Engineer: The target is a putative phage metallopeptidase domain-containing protein.

Its sequence: MIQYQLAEDIDLRVKEILRKLKMAHIDETRVICLRSKGSGSRRVIARCHGLSRIMQLALNKTPHYVIEVLSESFDRLNKEDQTKVLIHEILHIPHSFGGGFRSHRPFVTRAKVQRMYDKFIKTE

The starting minibinder: MKKIKDLKIISYKEKENENGDYTVVPKVKVKTKDGKELKAELTLQMDKDEKTEEDVKDLARVILEAILANQ

Modelled complex:
Amino acid sequence: MIQYQLAEDIDLRVKEILRKLKMAHIDETRVICLRSKGSGSRRVIARCHGLSRIMQLALNKTPHYVIEVLSESFDRLNKEDQTKVLIHEILHIPHSFGGGFRSHRPFVTRAKVQRMYDKFIKTE
Amino acid sequence: MKKIKDLKIISYKEKENENGDYTVVPKVKVKTKDGKELKAELTLQMDKDEKTEEDVKDLARVILEAILANQ
């Protein structure tokens, strides 16, 4: 059975990425970071989930996005590859912030992740 | 400081993605401990073998608890 937890360490890292890469279309207060444990998946390192709407008294129409890292796979990566994984998941979040997801092609590619990682490490 | 008393899936859709994982779209009804009700729709990326009703409810609960706690 999979156990999910809020992950403050991932949250801090995602916020650092968002600031250094100046990704202003992403409201960091609406990005939730989780860790999972107990997944049998050996190939999935991270996932991006969404919450498109909450219908409580018609109060919240703004979407939220969730970045989950699968602890067993994620924790085996070095820091560089962990950062690239997080960038990859952030890139699924569309500029509209509208509750959908960007597809891998053409929006989320290995080359784009590498370029953004290079920018991240050059930024203080 | 859990705020959710009860969570139920009221409708459920799924679609297999190109990479073989699944996009799972539950609509849930939540009763909070202070007596409020809310409905939410989530879009979850889940492994083919790790998307049981319990898995969906557990993930949805953690997400919604985080949102409710963030004020």
């Amino acid at each position: 059975m999979i156990q999910y937890q809020l992950a403050e360490d991932i949250d801090l890292r995602v916020k650092e990425i968002l600031r250094k890469l100046k990704m202003a279309h992403i409201d960091e207060t609406r990005v939730i970071c989780l860790r999972s444990k107990g997944s049998g998946s050996r190939r999935v390192i991270a996932r991006c989930h969404g919450l498109s709407r909450i219908m409580q008294l018609a109060l919240n129409k703004t979407p939220h996005y969730v970045i989950e890292v699968l602890s067993e796979s994620f924790d085996r990566l070095n820091k560089e590859d962990q950062t690239k994984v997080l960038i990859h998941e952030i890139l699924h979040i569309p500029h509209s912030f509208g509750g959908g997801f960007r597809s891998h092609r053409p929006f989320v590619t290995r080359a784009k992740v590498q370029r953004m990682y290079d920018k991240f490490i050059k930024t203080e | 400081m859990k705020k959710i008393k009860d969570l139920k899936i009221i409708s459920y859709k799924e679609k297999e993605n190109e990479n073989g994982d699944y996009t799972v779209v539950p609509k849930v009804k939540v009763k909070t401990k202070d007596g409020k009700e809310l409905k939410a729709e989530l879009t979850l990326q889940m492994d083919k073998d790790e998307k049981t009703e319990e898995d969906v409810k557990d993930l949805a609960r953690v997400i919604l608890e985080a949102i409710l706690a963030n004020q």

Where do they meet?

Analyst: Along a target strand and the sheet face beside it. The binder's third strand forms backbone hydrogen bonds with the target between Arg47 and Met55, while its helix covers target Tyr4, Leu6, Ile32, Leu34, Leu51 and Val66. Every structure and binding effect here is computed rather than measured.

Engineer: With binder lysine 36 to arginine, leucine 44 to lysine and glutamate 50 to aspartate, does it bind more or less avidly?

Analyst: Far less avidly, the prediction says. Originally, Lys36 has no stable contact, Leu44 rests against target His49, and Glu50 hydrogen-bonds to target Ser39 and Gly40. The variant cannot be placed reliably. Burying a charge at position 44 may be responsible, but no edit is isolated.

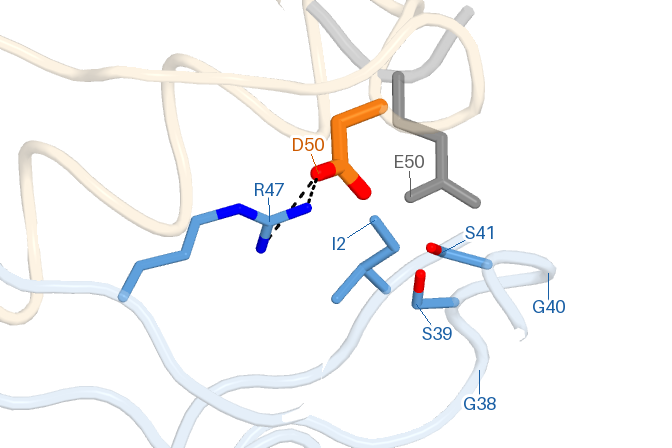
Glutamate 50 to aspartate, with the old side chain gray, the new one orange, and target residues including Ile2, Ser39 and Gly40 blue. Here and below, any dashes link polar atoms that lie close in one sampled model; a bond that most other predictions lack is treated as absent in the text.

Engineer: Tighter or looser after leucine 59 to tyrosine?

Analyst: Looser, as modelled. This helix leucine sits against target Tyr4 and His49. Tyrosine gains a hydrogen bond to target Arg47 but loses His49, and the binder shifts, suggesting the ring fits poorly.

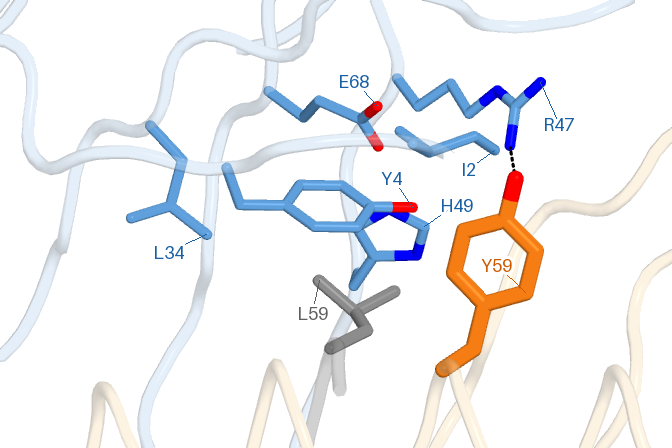
Leucine 59 to tyrosine, with target Tyr4, Arg47 and His49.

Engineer: Does lysine 39 to tryptophan improve recognition?

Analyst: No, predicted recognition is unaffected. Either third-strand residue lies against target Met55 and pairs with its backbone, a bond that needs no particular side chain.

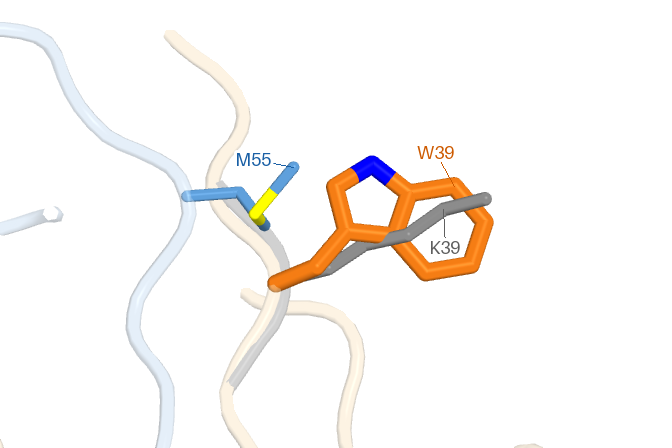
Lysine 39 to tryptophan, with target Met55.

Engineer: Would the methionine 46 to glutamine variant bind better or worse?

Analyst: About the same, by prediction. This third-strand methionine only grazes target Tyr4 and Arg47, and glutamine grazes just Arg47, so little seems at stake.

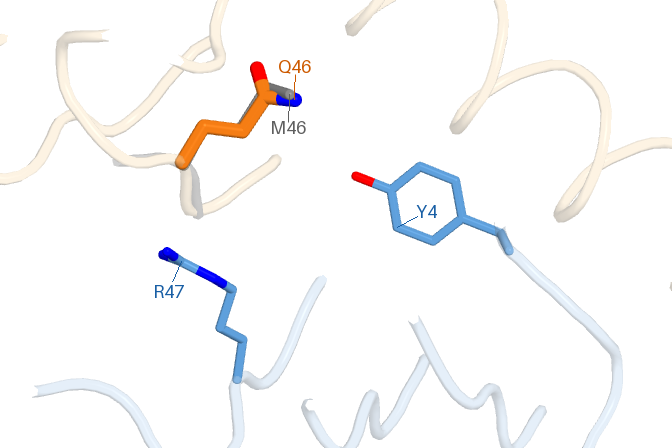
Methionine 46 to glutamine, with target Tyr4 and Arg47.

Engineer: Does isoleucine 67 to threonine improve binding?

Analyst: No, computed binding is on a par. The smaller, more polar helix residue keeps target Leu51 and His64 but gives up Ile32 and Ile54, contacts that appear dispensable.

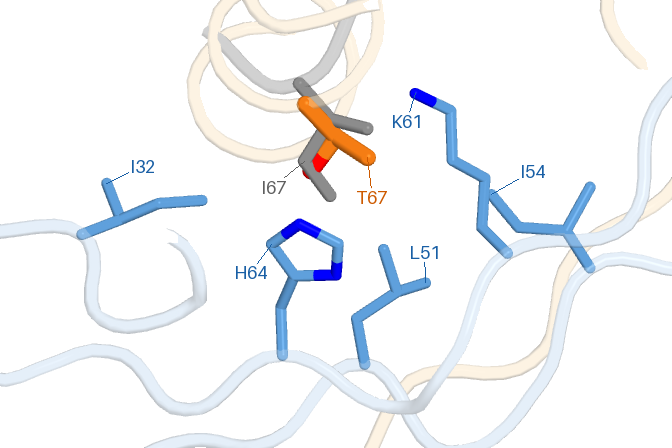
Isoleucine 67 to threonine, with target Ile32, Leu51, Ile54 and His64.

Engineer: After lysine 27 to arginine, is binding more or less avid?

Analyst: Apparently neither, in the model. Arginine reaches from the second strand to target Met55, where lysine has no lasting contact. Meanwhile, binder Ile67 loses touch with target Ile54.

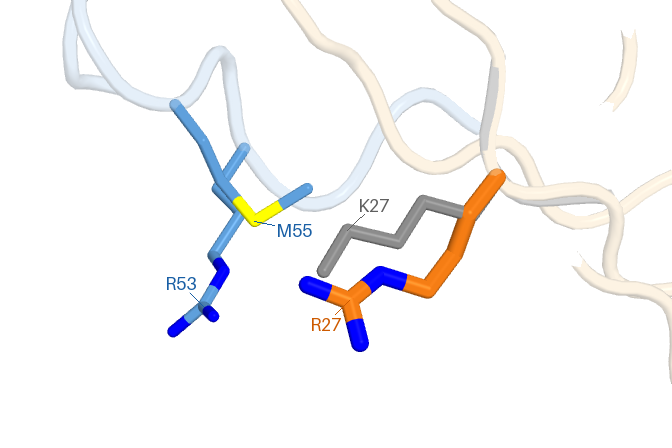
Lysine 27 to arginine, with target Arg53 and Met55.

Engineer: Tighter or looser with glutamate 50 to leucine, alanine 66 to glutamate and isoleucine 67 to leucine?

Analyst: Neither is predicted. In the loop, Leu50 keeps target Ile2 but cannot make glutamate's hydrogen bonds. On the helix, Glu66 meets target Leu6 and Ile32 as alanine does, while Leu67 loses Ile32. The individual effects could be small or could cancel.

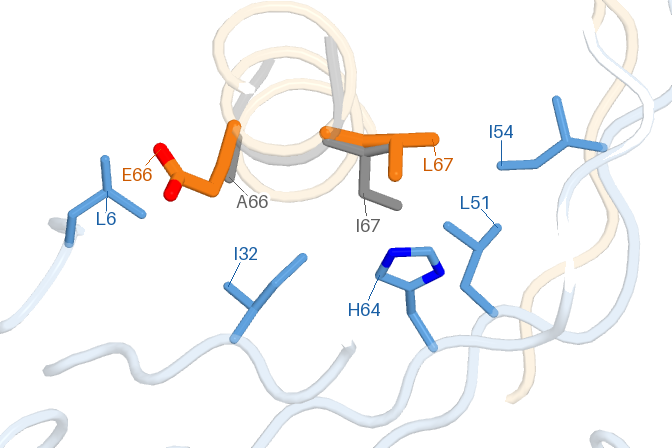
Isoleucine 67 to leucine and alanine 66 to glutamate, with target Leu6, Ile32 and Leu51.

Engineer: Does leucine 59 to isoleucine improve recognition?

Analyst: No, modelled recognition is unchanged. Isoleucine retains target Tyr4 and His49 and adds Leu34, which binder Val62 trades for target Leu6. An aliphatic side chain of equal size seems to serve equally well.

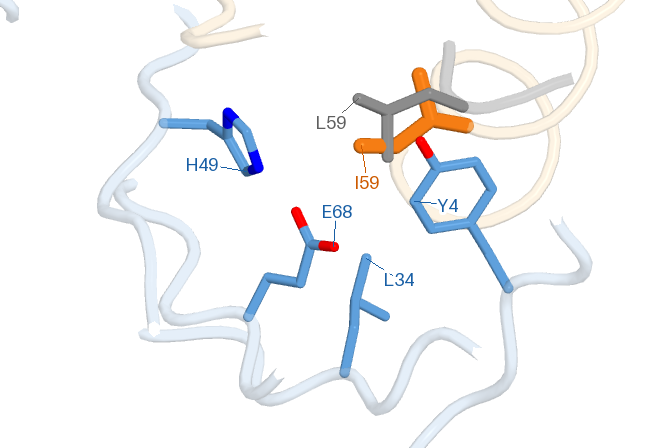
Leucine 59 to isoleucine, with target Tyr4, Leu34 and His49.

Engineer: Would lysine 27 to tyrosine bind better or worse?

Analyst: Neither, by prediction. Tyrosine merely brushes target Met55, adding little to a lysine with no steady partner. The starting sequence is still the working design.

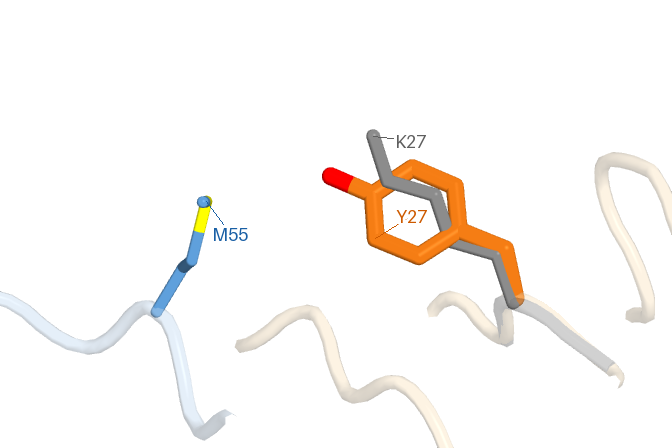
Lysine 27 to tyrosine, with target Met55.

Engineer: Does aspartate 58 to asparagine improve on it?

Analyst: Yes, predicted binding improves, and the edit is kept. This helix aspartate only skims target Met1, Ile2 and Tyr4. Asparagine settles against Met1 and hydrogen-bonds to the Ile2 backbone. Its neutral amide can donate a hydrogen bond, unlike a carboxylate, which may explain the gain.

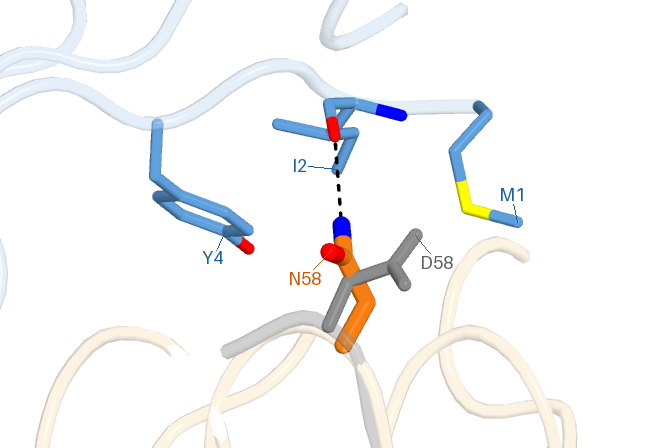
Aspartate 58 to asparagine, with target Met1, Ile2 and Tyr4.

Engineer: After isoleucine 67 to valine, does it bind more or less avidly?

Analyst: More avidly, the model suggests, so valine joins the working design. It keeps target Leu51 and His64 while releasing target Ile32 and Leu59. Lost contacts don't explain a gain. Since threonine and leucine made no difference earlier, being both small and nonpolar may matter.

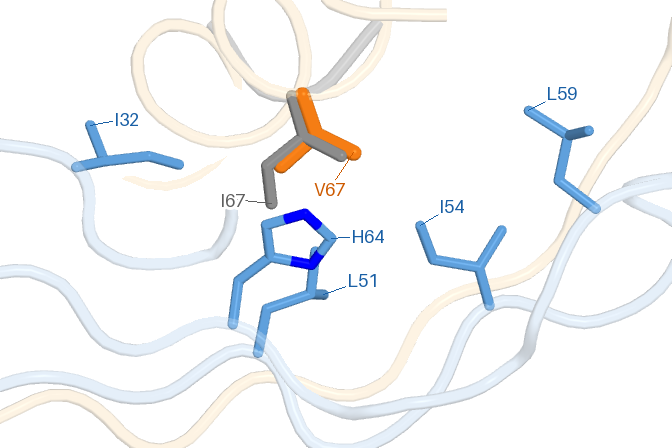
Isoleucine 67 to valine, with target Ile32, Leu51, Leu59 and His64.

Engineer: Tighter or looser after glutamine 45 to tyrosine?

Analyst: Neither, really, as computed. The strand's backbone bonds to target Arg47 and His49 persist, while side-chain contact moves from Arg47 to target Cys48, His49 and Phe101. Binder Asp47 also gains a salt bridge to target Arg47, yet the additions bring no net benefit.

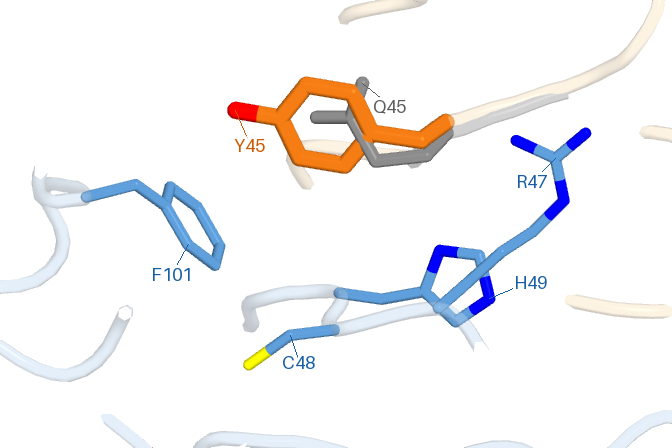
Glutamine 45 to tyrosine, with target Arg47, Cys48, His49 and Phe101.

Engineer: Does glutamate 37 to methionine improve recognition?

Analyst: No, predicted recognition worsens. This third-strand glutamate hardly reaches target Gln56, and methionine only grazes target Gln56 and Leu57. The contacts don't explain the decline.

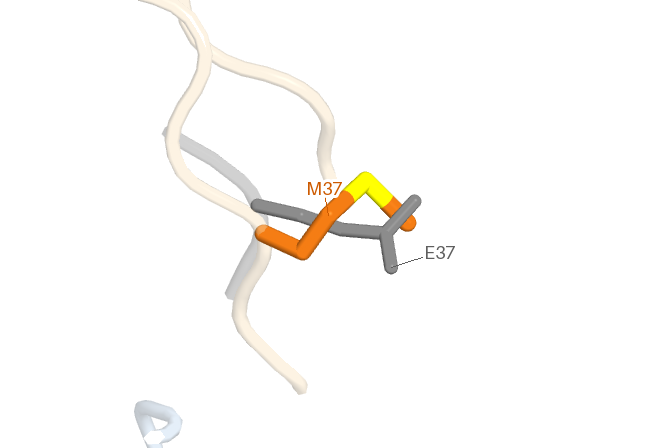
Glutamate 37 to methionine, with no target residue near enough to draw.

Engineer: Would aspartate 21 to valine, lysine 39 to methionine and leucine 59 to valine bind better or worse than the working design?

Analyst: Far worse, by prediction. Second-strand Val21 forfeits aspartate's salt bridge to target Arg47, and binder Gln45 loses its backbone bond there too. Met39 preserves the contacts with target Met55, while the shorter Val59 keeps target Tyr4 but loses His49. Any of these losses could contribute.

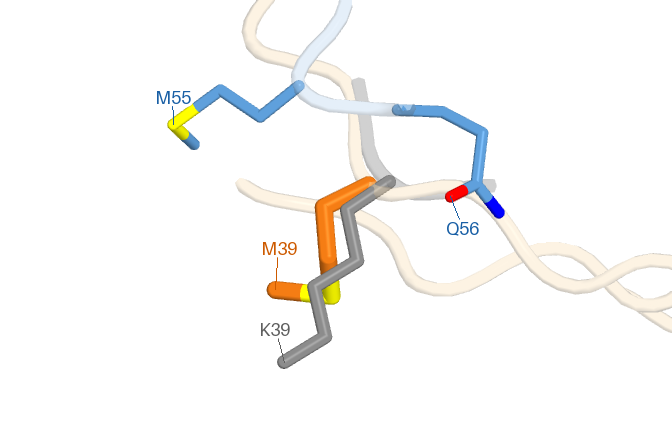
Lysine 39 to methionine, with target Met55 and Gln56.

Engineer: Is binding improved by isoleucine 10 to leucine, threonine 32 to leucine and leucine 38 to lysine?

Analyst: No, expected binding is on a par. Binder strand positions 10 and 32 make no lasting contact either way. Lys38 keeps leucine's contact with target Ile54, plausibly through its hydrocarbon stem, and adds target Gln56.

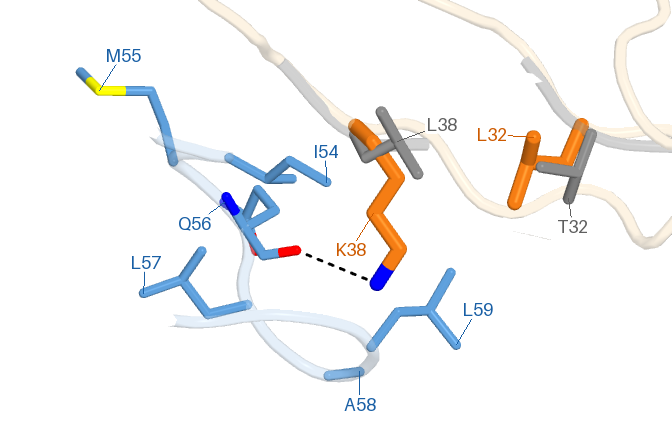
Leucine 38 to lysine and threonine 32 to leucine, with target Ile54 and Gln56.

Engineer: More or less avid after leucine 59 to glycine, valine 62 to phenylalanine and isoleucine 63 to glutamine?

Analyst: Much less avid, as modelled. Gly59 surrenders nearly all of leucine's contact with target Tyr4 and His49, and may weaken the helix. Phe62 and Gln63 keep their predecessors' partners, adding target Gln5 and His49 respectively. Binder Asp21 also loses its salt bridge to target Arg47. Glycine is a plausible cause, but isn't tested alone.

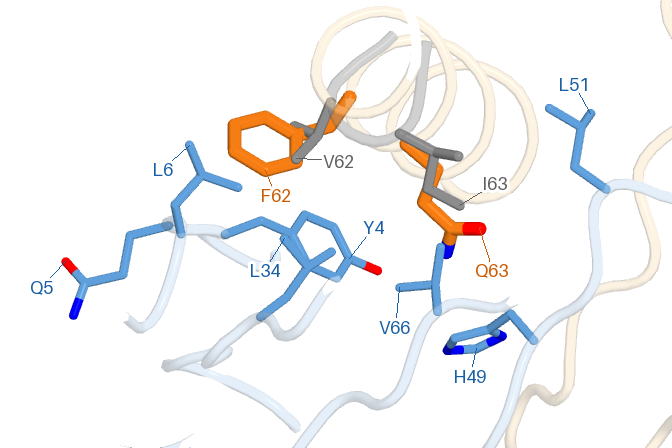
Valine 62 to phenylalanine and isoleucine 63 to glutamine, with target Tyr4, Gln5, His49 and Val66.

Engineer: Tighter or looser with asparagine 19 to aspartate, aspartate 55 to tyrosine and asparagine 70 to serine?

Analyst: Tighter, the prediction says, and all three are kept. Loop position 19, previously unengaged, gains a backbone hydrogen bond with target Arg43. On the helix, Tyr55 lies against target Met1 and Ile2, where aspartate scarcely reaches Met1. Position 70 has no stable contact either way. A ring probably suits those nonpolar neighbours, and an acid the nearby arginines, but the credit can't be divided.

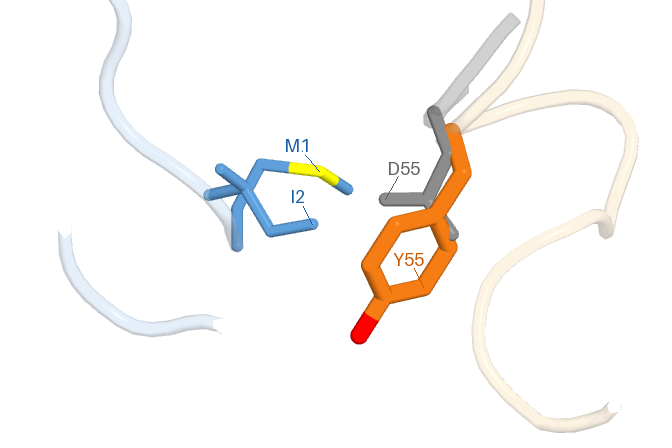
Aspartate 55 to tyrosine, with target Met1 and Ile2.

Engineer: Which design is best overall?

Analyst: The one carrying Asp19, Tyr55, Asn58, Val67 and Ser70. It is predicted to bind far better than the start, with a confidently modelled interface.

Its sequence: MKKIKDLKIISYKEKENEDGDYTVVPKVKVKTKDGKELKAELTLQMDKDEKTEEYVKNLARVILEAVLASQ

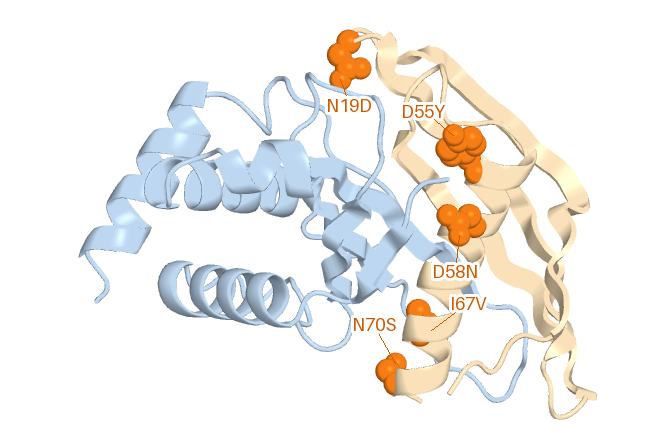
The final complex, with the target pale blue, the binder pale orange and side chains that differ from the start as orange spheres.

Engineer: What does this target want from a binder?

Analyst: The predictions favor a paired strand beside a largely nonpolar helix face. Binder positions 39, 41, 43 and 45 supply backbone bonds, and 39 and 45 tolerate aromatic side chains. Binder Leu42, Leu44, Val62 and Ile63 cover the target's sheet, along with leucine or isoleucine at 59 and, preferably, valine at 67.

Around that core, they favor an amide at binder position 58 for the target's N-terminus and, less certainly, Tyr55 beside it and acids at 19 and 21 facing target Arg43 and Arg47. They disfavor tyrosine at binder position 59 and methionine at 37. From combined edits only, they also argue against shrinking 59, putting lysine at 44 or removing the acid at 21.